# Fitting a helical minibinder to a tail assembly chaperone

A lone tryptophan is the only aromatic residue in this site on a tail assembly chaperone from an unclassified Caudoviricetes phage. It sits in a largely nonpolar stretch of helix, with acidic and basic side chains around the edges.

The target sequence: MAEKKVYTNAEINAALKKALEAKGEDYVYEQDGMGGCYYAANGEPSCIVGHVAHALDPEMFKAIEDFESDYDKSRGDNSFRNVVAGLGLPFHDDQVRALSRVQQEQDTGTPWGTAVATEWIAALGERL

The starting binder, 67 residues long: NDEDFISREELEDLEELVRENPENEILRSLLEIARKYHSGGMSESEIAAAREEYRRLARQLYREVNQ

Here is the predicted structure of the unmutated complex.
């Protein structure tokens, strides 16, 4: 695979900030009653990682939406690690781990501001 | 396990962050909470209080870094 430019922690942090601005720090993710995280709903970003993807690259967001809806590709595994691996997305392993933790906190009812603050904290080291 | 609000990996990350930023009082407080949690001996009510304080401090740190 050709060498890719991976996202910086600063770029991802800016995308997380936009997601928090869109929904508010106290927002608790509203699932559709089926459970689980959806990156996209009706062509719009839904979960926090969907918002991050959309802010970073709308074409990447579209690819994630298509992956999520295509069982032959996803095999029903929409974890962010599987999405990144399946699409070859340009994230470092540490970024994937941190965003997966944010997503997991979101999925268990944690307000988005808290999920980001607690699970993205190690990635903020360069900004301290 | 699912009940750990601070993973071992998060504790190790905090130790490194505090080492690199020894003047940051919020980071030190987060590390103190994480260490106490992992040392055991906390009641369920003590864990709940620690979780809420950890979350409050983490949000404060996040805001300061991103102002």
């Amino acid at each position: 695979m050709a060498e890719k430019k991976v996202y910086t922690n600063a770029e991802i942090n800016a995308a997380l900030k936009k997601a928090l601005e869109a929904k508010g720090e106290d927002y608790v993710y509203e699932q559709d009653g089926m459970g689980g995280c959806y990156y996209a709903a009706n062509g719009e970003p839904s979960c926090i990682v969907g918002h991050v993807a959309h802010a970073l690259d709308p074409e990447m967001f579209k690819a994630i939406e298509d992956f999520e809806s295509d069982y032959d590709k996803s095999r029903g595994d929409n974890s962010f690690r599987n999405v990144v691996a399946g699409l070859g997305l340009p994230f470092h392993d540490d970024q994937v781990r941190a965003l997966s933790r944010v997503q997991q906190e979101q999925d268990t009812g944690t307000p988005w501001g808290t999920a980001v603050a607690t699970e993205w904290i190690a990635a903020l080291g360069e900004r301290l | 396990n699912d009940e750990d609000f601070i993973s071992r990996e998060e504790l190790e990350d905090l130790e490194e962050l505090v080492r690199e930023n020894p003047e940051n009082e919020i980071l030190r407080s987060l590390l103190e909470i994480a260490r106490k949690y992992h040392s055991g001996g906390m009641s369920e009510s003590e864990i709940a209080a620690a979780r809420e304080e950890y979350r409050r401090l983490a949000r404060q740190l996040y805001r300061e870094v991103n102002q």

All structures and outcomes here come from computation, and none has been measured in an assay.

The binder's third helix lies along the target helix that carries this tryptophan, Trp120. Binder Ala58, Leu61 and Tyr62 cover nonpolar surface, while binder Arg55, Arg59 and Arg63 pair with acidic target residues. Each design mutates the reference, meaning the best binder so far, which at first is the starting sequence.

## The third helix and its neighbours

The first design combines Leu30 to Ile, Arg63 to Phe and Asn66 to His, and predicted affinity decreases. Phe63 lies against target Leu20, Glu25 and Gly113 but cannot keep the arginine's salt bridge to Glu25. His66 reaches target Trp120 at the expense of hydrogen bonds to Asn13 and Lys17. Position 30, in the second helix, only grazes target Ile121 either way, so the lost polar contacts are the likelier cause.

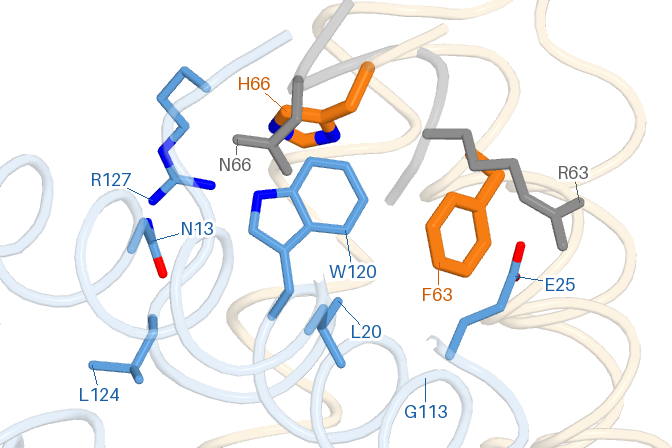
Arg63 to Phe and Asn66 to His near target Asn13, Glu25 and Trp120, with old side chains gray, new ones orange and target residues blue. Throughout, dashed lines are the polar contacts of just the one model drawn; a bond that most other predictions lack is treated as absent in the text.

Ala58 to Tyr, Arg59 to Gly and Tyr62 to Asp give a far poorer predicted binder. It cannot be placed reliably on the target, so only the old contacts offer clues. Arg59 forms salt bridges with target Glu25 and Asp26, which glycine cannot do, and Asp62 would put a charge against target Leu20, Val116 and Leu124.

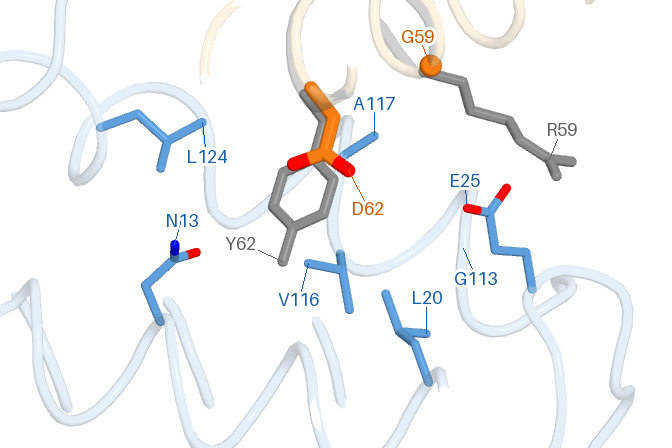
Tyr62 to Asp and Arg59 to Gly, drawn on the reference pose with target Leu20, Glu25 and Val116.

With Glu10 to Lys, Leu14 to Phe and Arg59 to Ala, predicted affinity decreases sharply, and the binding mode is uncertain. A lysine in the first helix might be expected to suit nearby target Glu119, and Leu14 only brushes target Ile121. Suspicion falls on losing Arg59 again, though its effect is not isolated.

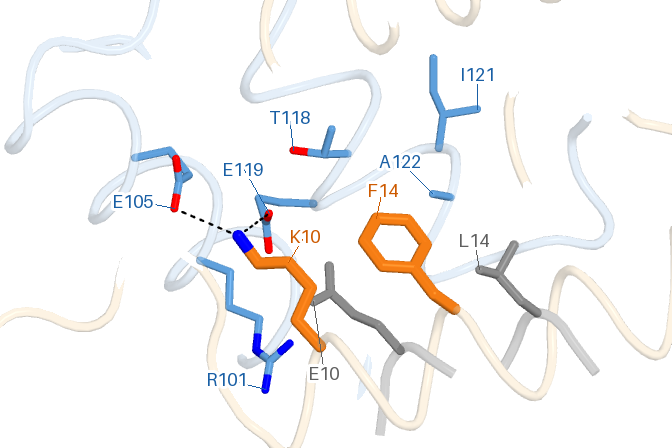
Glu10 to Lys and Leu14 to Phe beside target Thr118, Glu119 and Ile121.

Asn21 to His, Ala58 to Tyr and Tyr62 to Arg are together predicted to be strongly deleterious. No trustworthy complex emerges. In the reference, loop residue Asn21 touches target Leu128, and Ala58 sits against target Ala117 and Thr118, where a tyrosine may not fit. Arg62 would again bring charge to a nonpolar patch.

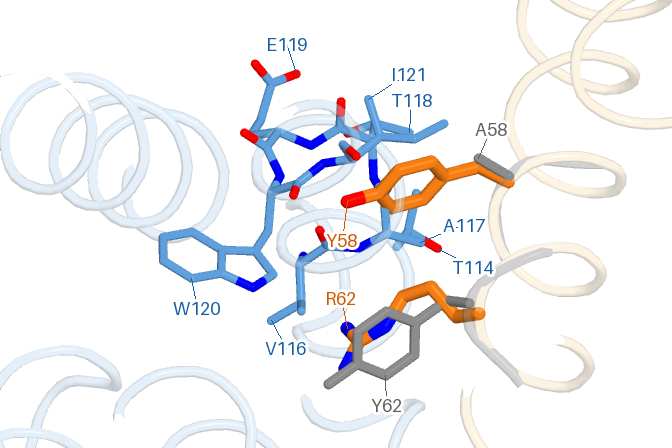
Tyr62 to Arg and Ala58 to Tyr, overlaid on the reference pose near target Val116, Ala117 and Thr118.

Next come Leu17 to His, Leu30 to Glu and Asn66 to Asp, which make a much poorer predicted binder. Its position on the target is unresolved. Both leucines touch the target only lightly, so polar replacements may instead disturb packing between the binder's own helices. Asp66 also lacks the asparagine's side-chain hydrogen bond donor.

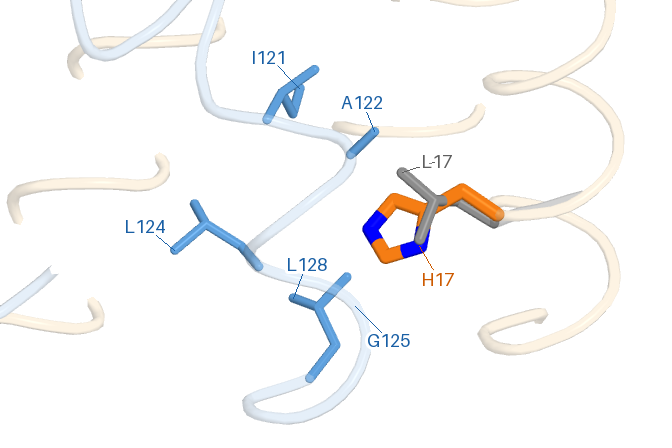
Leu17 to His, placed on the reference pose beside target Ile121, Gly125 and Leu128.

## The first helix opposite target Glu119

With Ile6 to Val, Glu10 to Gln and Leu17 to Met, predicted affinity increases sharply. Glu10 holds a negative charge close to target Glu119, whereas the neutral glutamine hydrogen-bonds to that residue and to the backbone of target Thr118. Met17 settles onto target Ile121, and binder Arg55 gains a hydrogen bond to target Thr110. Position 6 has no lasting contact in either form. Relief of repulsion and closer packing probably both help, and this design becomes the reference.

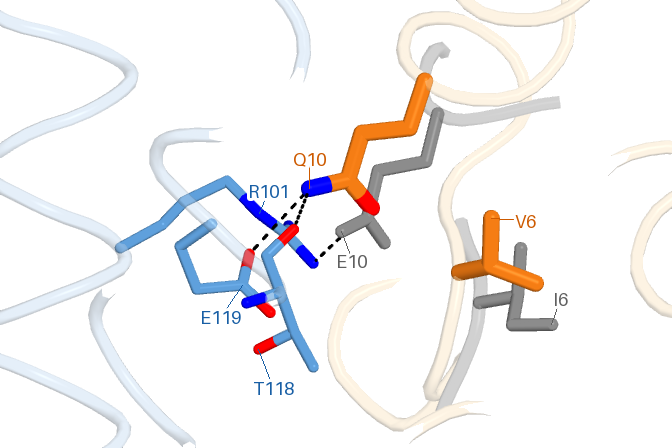
Glu10 to Gln and Ile6 to Val with target Arg101, Thr118 and Glu119.

## The nonpolar patch under binder positions 61 and 62

Leu61 to Ala with Tyr62 to Leu produces a far poorer predicted binder. Ala61 no longer reaches target Ile121. Leu62 keeps target Val116 and Ala117 but exchanges Leu20 and Leu124 for Gly113 and Ile121. Both replacements are nonpolar, which suggests that this surface needs reach as well as hydrophobicity.

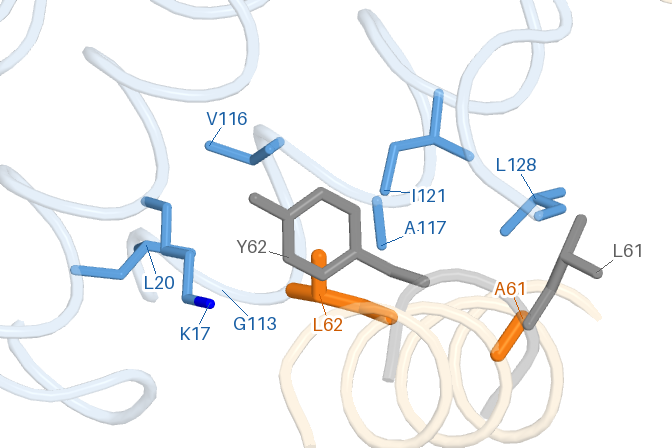
Tyr62 to Leu and Leu61 to Ala among target Leu20, Val116, Ala117 and Ile121.

Pairing Leu61 to Arg with Asn66 to Trp is predicted to be highly deleterious. Arg61 finds a salt bridge with target Glu126, and Trp66 spreads over a surface including target Leu16, Leu20 and Ile121. However, the whole binder shifts, and its Met17 leaves Ile121. The new contacts apparently do not repay the loss of the earlier fit.

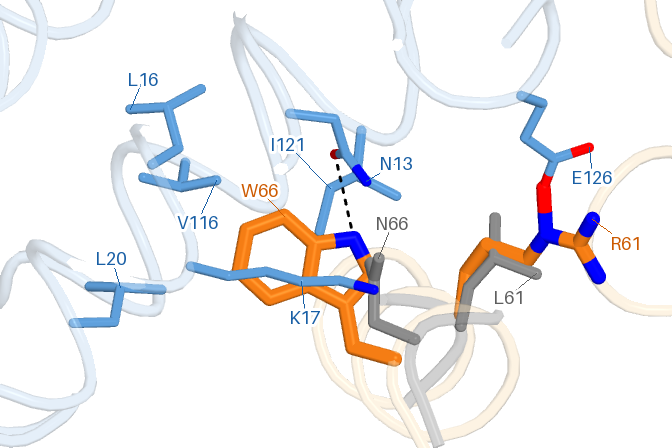
Asn66 to Trp and Leu61 to Arg with target Asn13, Leu20, Ile121 and Glu126.

Glu3 to Tyr with Tyr62 to Trp produces a better predicted binder. Trp62 retains the tyrosine's contacts with target Leu20, Val116, Ala117 and Leu124 and extends to Asn13 and Lys17. Binder Leu61 now meets target Leu124 too. Position 3 makes no stable contact before or after, so the larger ring is the probable source of the gain. Both mutations are carried forward.

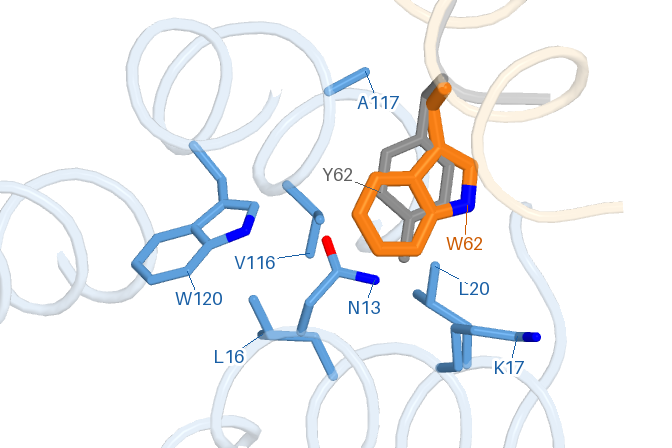
Tyr62 to Trp among target Asn13, Lys17, Leu20, Val116 and Trp120.

After Ala58 to Leu, Trp62 to Glu and Arg63 to Lys, predicted affinity decreases steeply. There is no dependable pose to inspect. Glu62 would replace the broad indole with a carboxylate on nonpolar surface, and Leu58 may crowd target Ala117 and Thr118. Lys63 at least preserves the charge facing target Glu25.

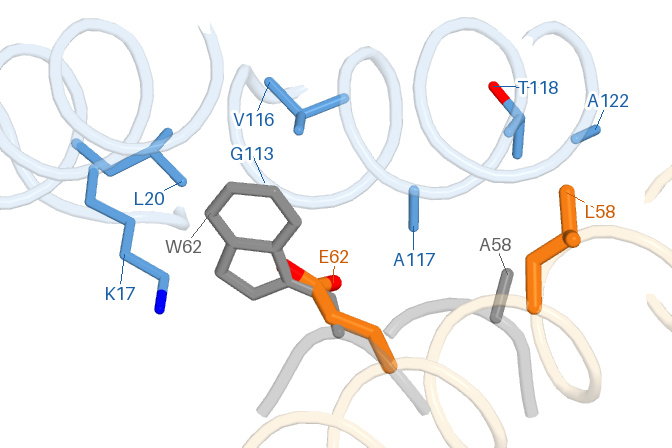
Trp62 to Glu and Ala58 to Leu near target Leu20, Ala117 and Thr118.

The combination of Glu9 to Ile, Met17 to His and Leu61 to Val is predicted to be deleterious. Ile9 gives up salt bridges to target Arg97 and Arg101. His17 hydrogen-bonds to the backbone of target Ile121 and Ala122, but neither it nor the shorter Val61 keeps the former packing against Ile121 and Leu124. Thinner nonpolar cover there may account for the decline.

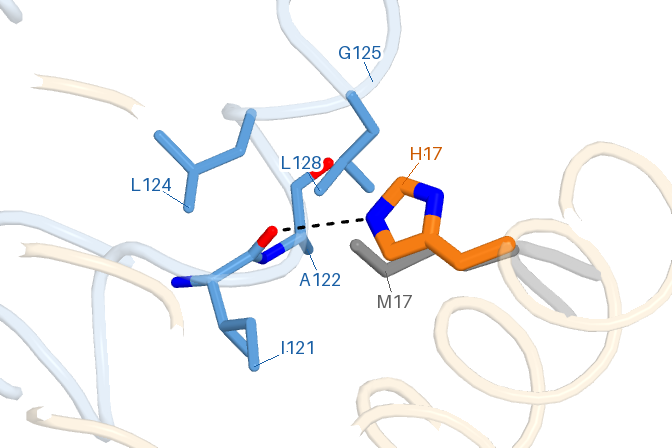
Met17 to His beside target Ile121, Ala122, Leu124 and Leu128.

Arg55 to Lys and Trp62 to Phe yield a much poorer predicted binder. Lys55 rests on target Thr114 and Thr118 without the salt bridge to Glu105, and Phe62 falls short of target Asn13 and Lys17. Binder Glu9 also loses its pairing with target Arg101. Since phenylalanine keeps the contacts of the original tyrosine, the lysine may bear a good share of the loss.

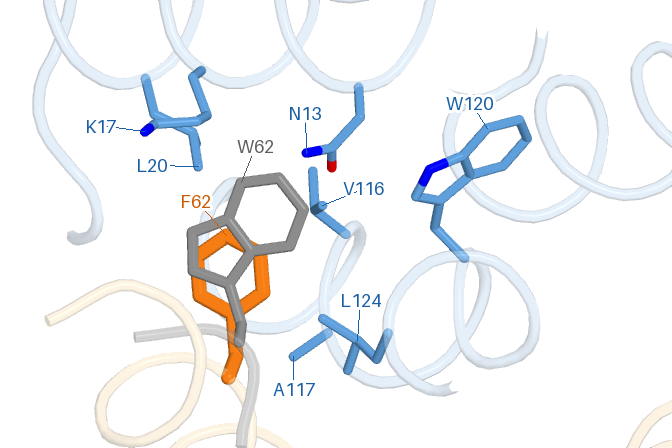
Trp62 to Phe with target Asn13, Lys17, Leu20 and Leu124.

## The amino-terminal loop and the rim of the site

Ser7 to Thr, Asp13 to Ala and Asn24 to His are together predicted to be beneficial. Thr7 leans on target Arg101, which also gains backbone hydrogen bonds with binder Asp2 and Asp4 while losing its salt bridge to binder Glu9. Ala13 touches target Ala122 as the aspartate does, plausibly a better match for a methyl group. Position 24 still only skims target Leu128. The credit cannot be divided, and all three mutations enter the reference.

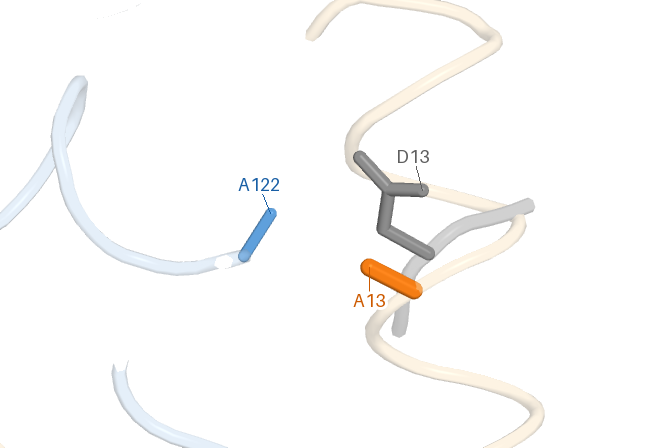
Asp13 to Ala opposite target Ala122.

Phe5 to Leu, Tyr54 to Gly and Leu61 to Lys greatly decrease predicted affinity, leaving no reliable arrangement of the two chains. Phe5 is peripheral, so the third helix is the likelier problem. Gly54 removes a ring from target Thr118 and may loosen the helix, while Lys61 would bring charge to target Ile121 and Leu124.

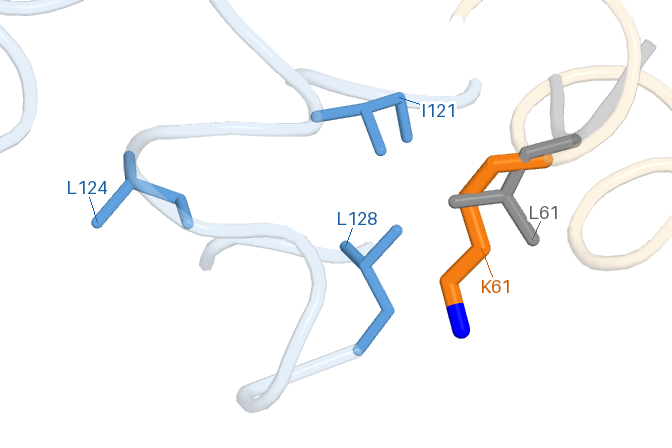
Leu61 to Lys near target Ile121, Leu124 and Leu128.

The design with Tyr54 to Val and Asn66 to Ser is a far poorer predicted binder. Val54 scarcely reaches target Thr118, and Ser66 keeps the backbone hydrogen bond with target Lys17 but loses the bond to Asn13. In the first helix, Gln10 loses its hydrogen bond to target Glu119, and Leu14 and Met17 leave target Ile121. Shortening side chains on one helix seems to unsettle the other.

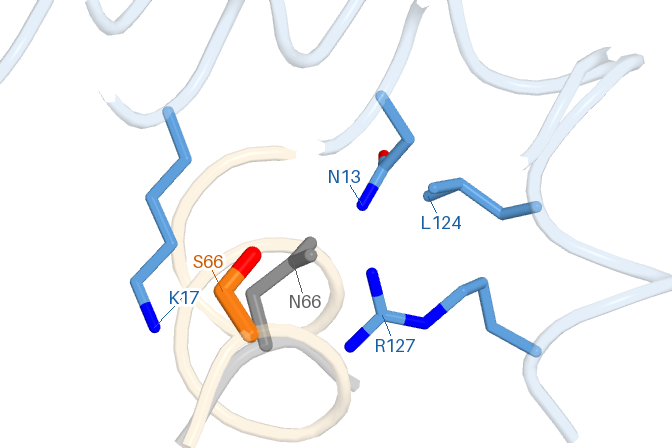
Asn66 to Ser beside target Asn13 and Lys17.

Asp2 to Leu, Asp4 to Glu and Glu9 to Gln are predicted to be roughly neutral, and the reference stays as it is. Glu4 preserves the backbone hydrogen bond with target Arg101, Leu2 does not, and Gln9 drops the salt bridge to target Arg97. These lost contacts appear to contribute little, which also argues against blaming position 9 for the earlier decline with Ile9.

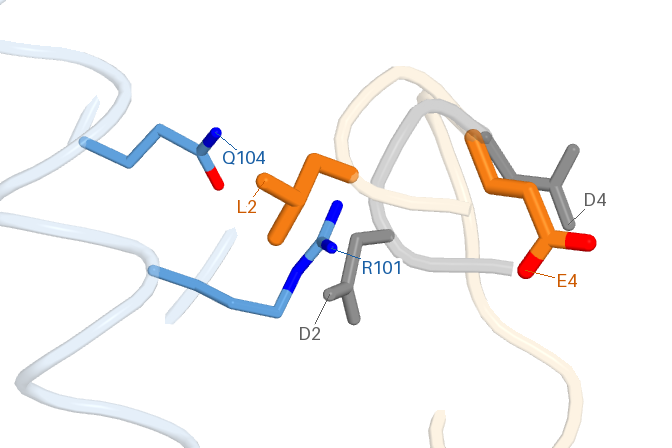
Asp2 to Leu and Asp4 to Glu with target Arg101 and Gln104.

With Arg59 to Tyr, Arg63 to Lys and Asn66 to Leu, predicted affinity decreases greatly, and the modelled complex is too uncertain to read. Tyrosine cannot reproduce Arg59's charge pairing with target Glu25 and Asp26, and a leucine side chain cannot hydrogen-bond to target Asn13. Either loss could contribute.

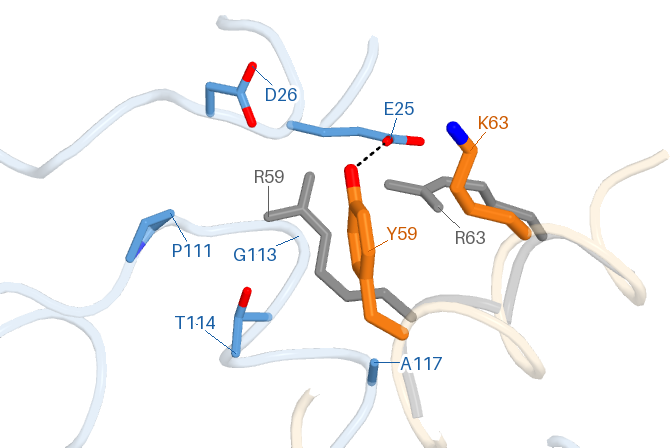
Arg59 to Tyr and Arg63 to Lys near target Glu25, Asp26 and Thr114.

## The interface as a whole

The best design carries Glu3 to Tyr, Ile6 to Val, Ser7 to Thr, Glu10 to Gln, Asp13 to Ala, Leu17 to Met, Asn24 to His and Tyr62 to Trp. It is a far better predicted binder than the start, and its interface is modelled with confidence.

Its sequence: NDYDFVTREQLEALEEMVRENPEHEILRSLLEIARKYHSGGMSESEIAAAREEYRRLARQLWREVNQ

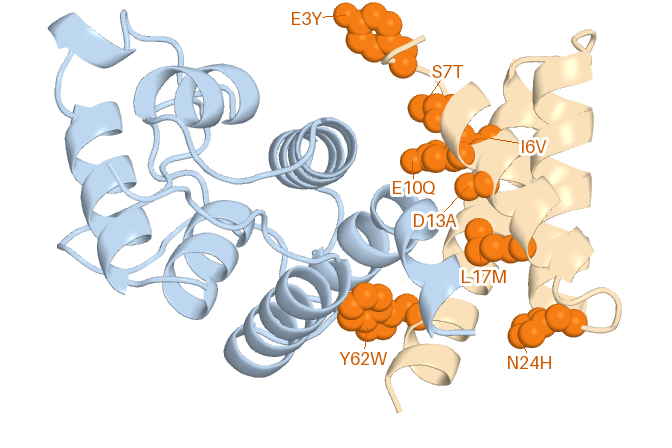
The final complex, with the target pale blue, the binder pale orange and side chains that differ from the start as orange spheres.

Every design changes several residues, so preferences at single positions are inferences. At the centre, the predictions favor a large aromatic at binder position 62, with tryptophan the best tried, spanning target Asn13, Lys17, Leu20, Val116, Ala117 and Leu124. They also favor nonpolar side chains long enough to cover target Ile121, as binder Leu61 and Met17 do, with a small Ala58 and a bulky Tyr54 over target Thr118.

Around that centre, they favor binder Arg59 facing target Glu25 and Asp26, binder Arg63 and Arg55 facing target Glu25 and Glu105 respectively, and binder Asn66 bonded to target Asn13. On the first helix, the favored residues are uncharged: an amide at position 10 beside target Glu119 and alanine at position 13 against target Ala122. Binder positions 2, 4 and 9 look more tolerant. The predictions disfavor designs that put charged or smaller side chains at positions 61 and 62, add bulk at 58, or give up Arg59 or Asn66, even when a replacement finds new contacts of its own.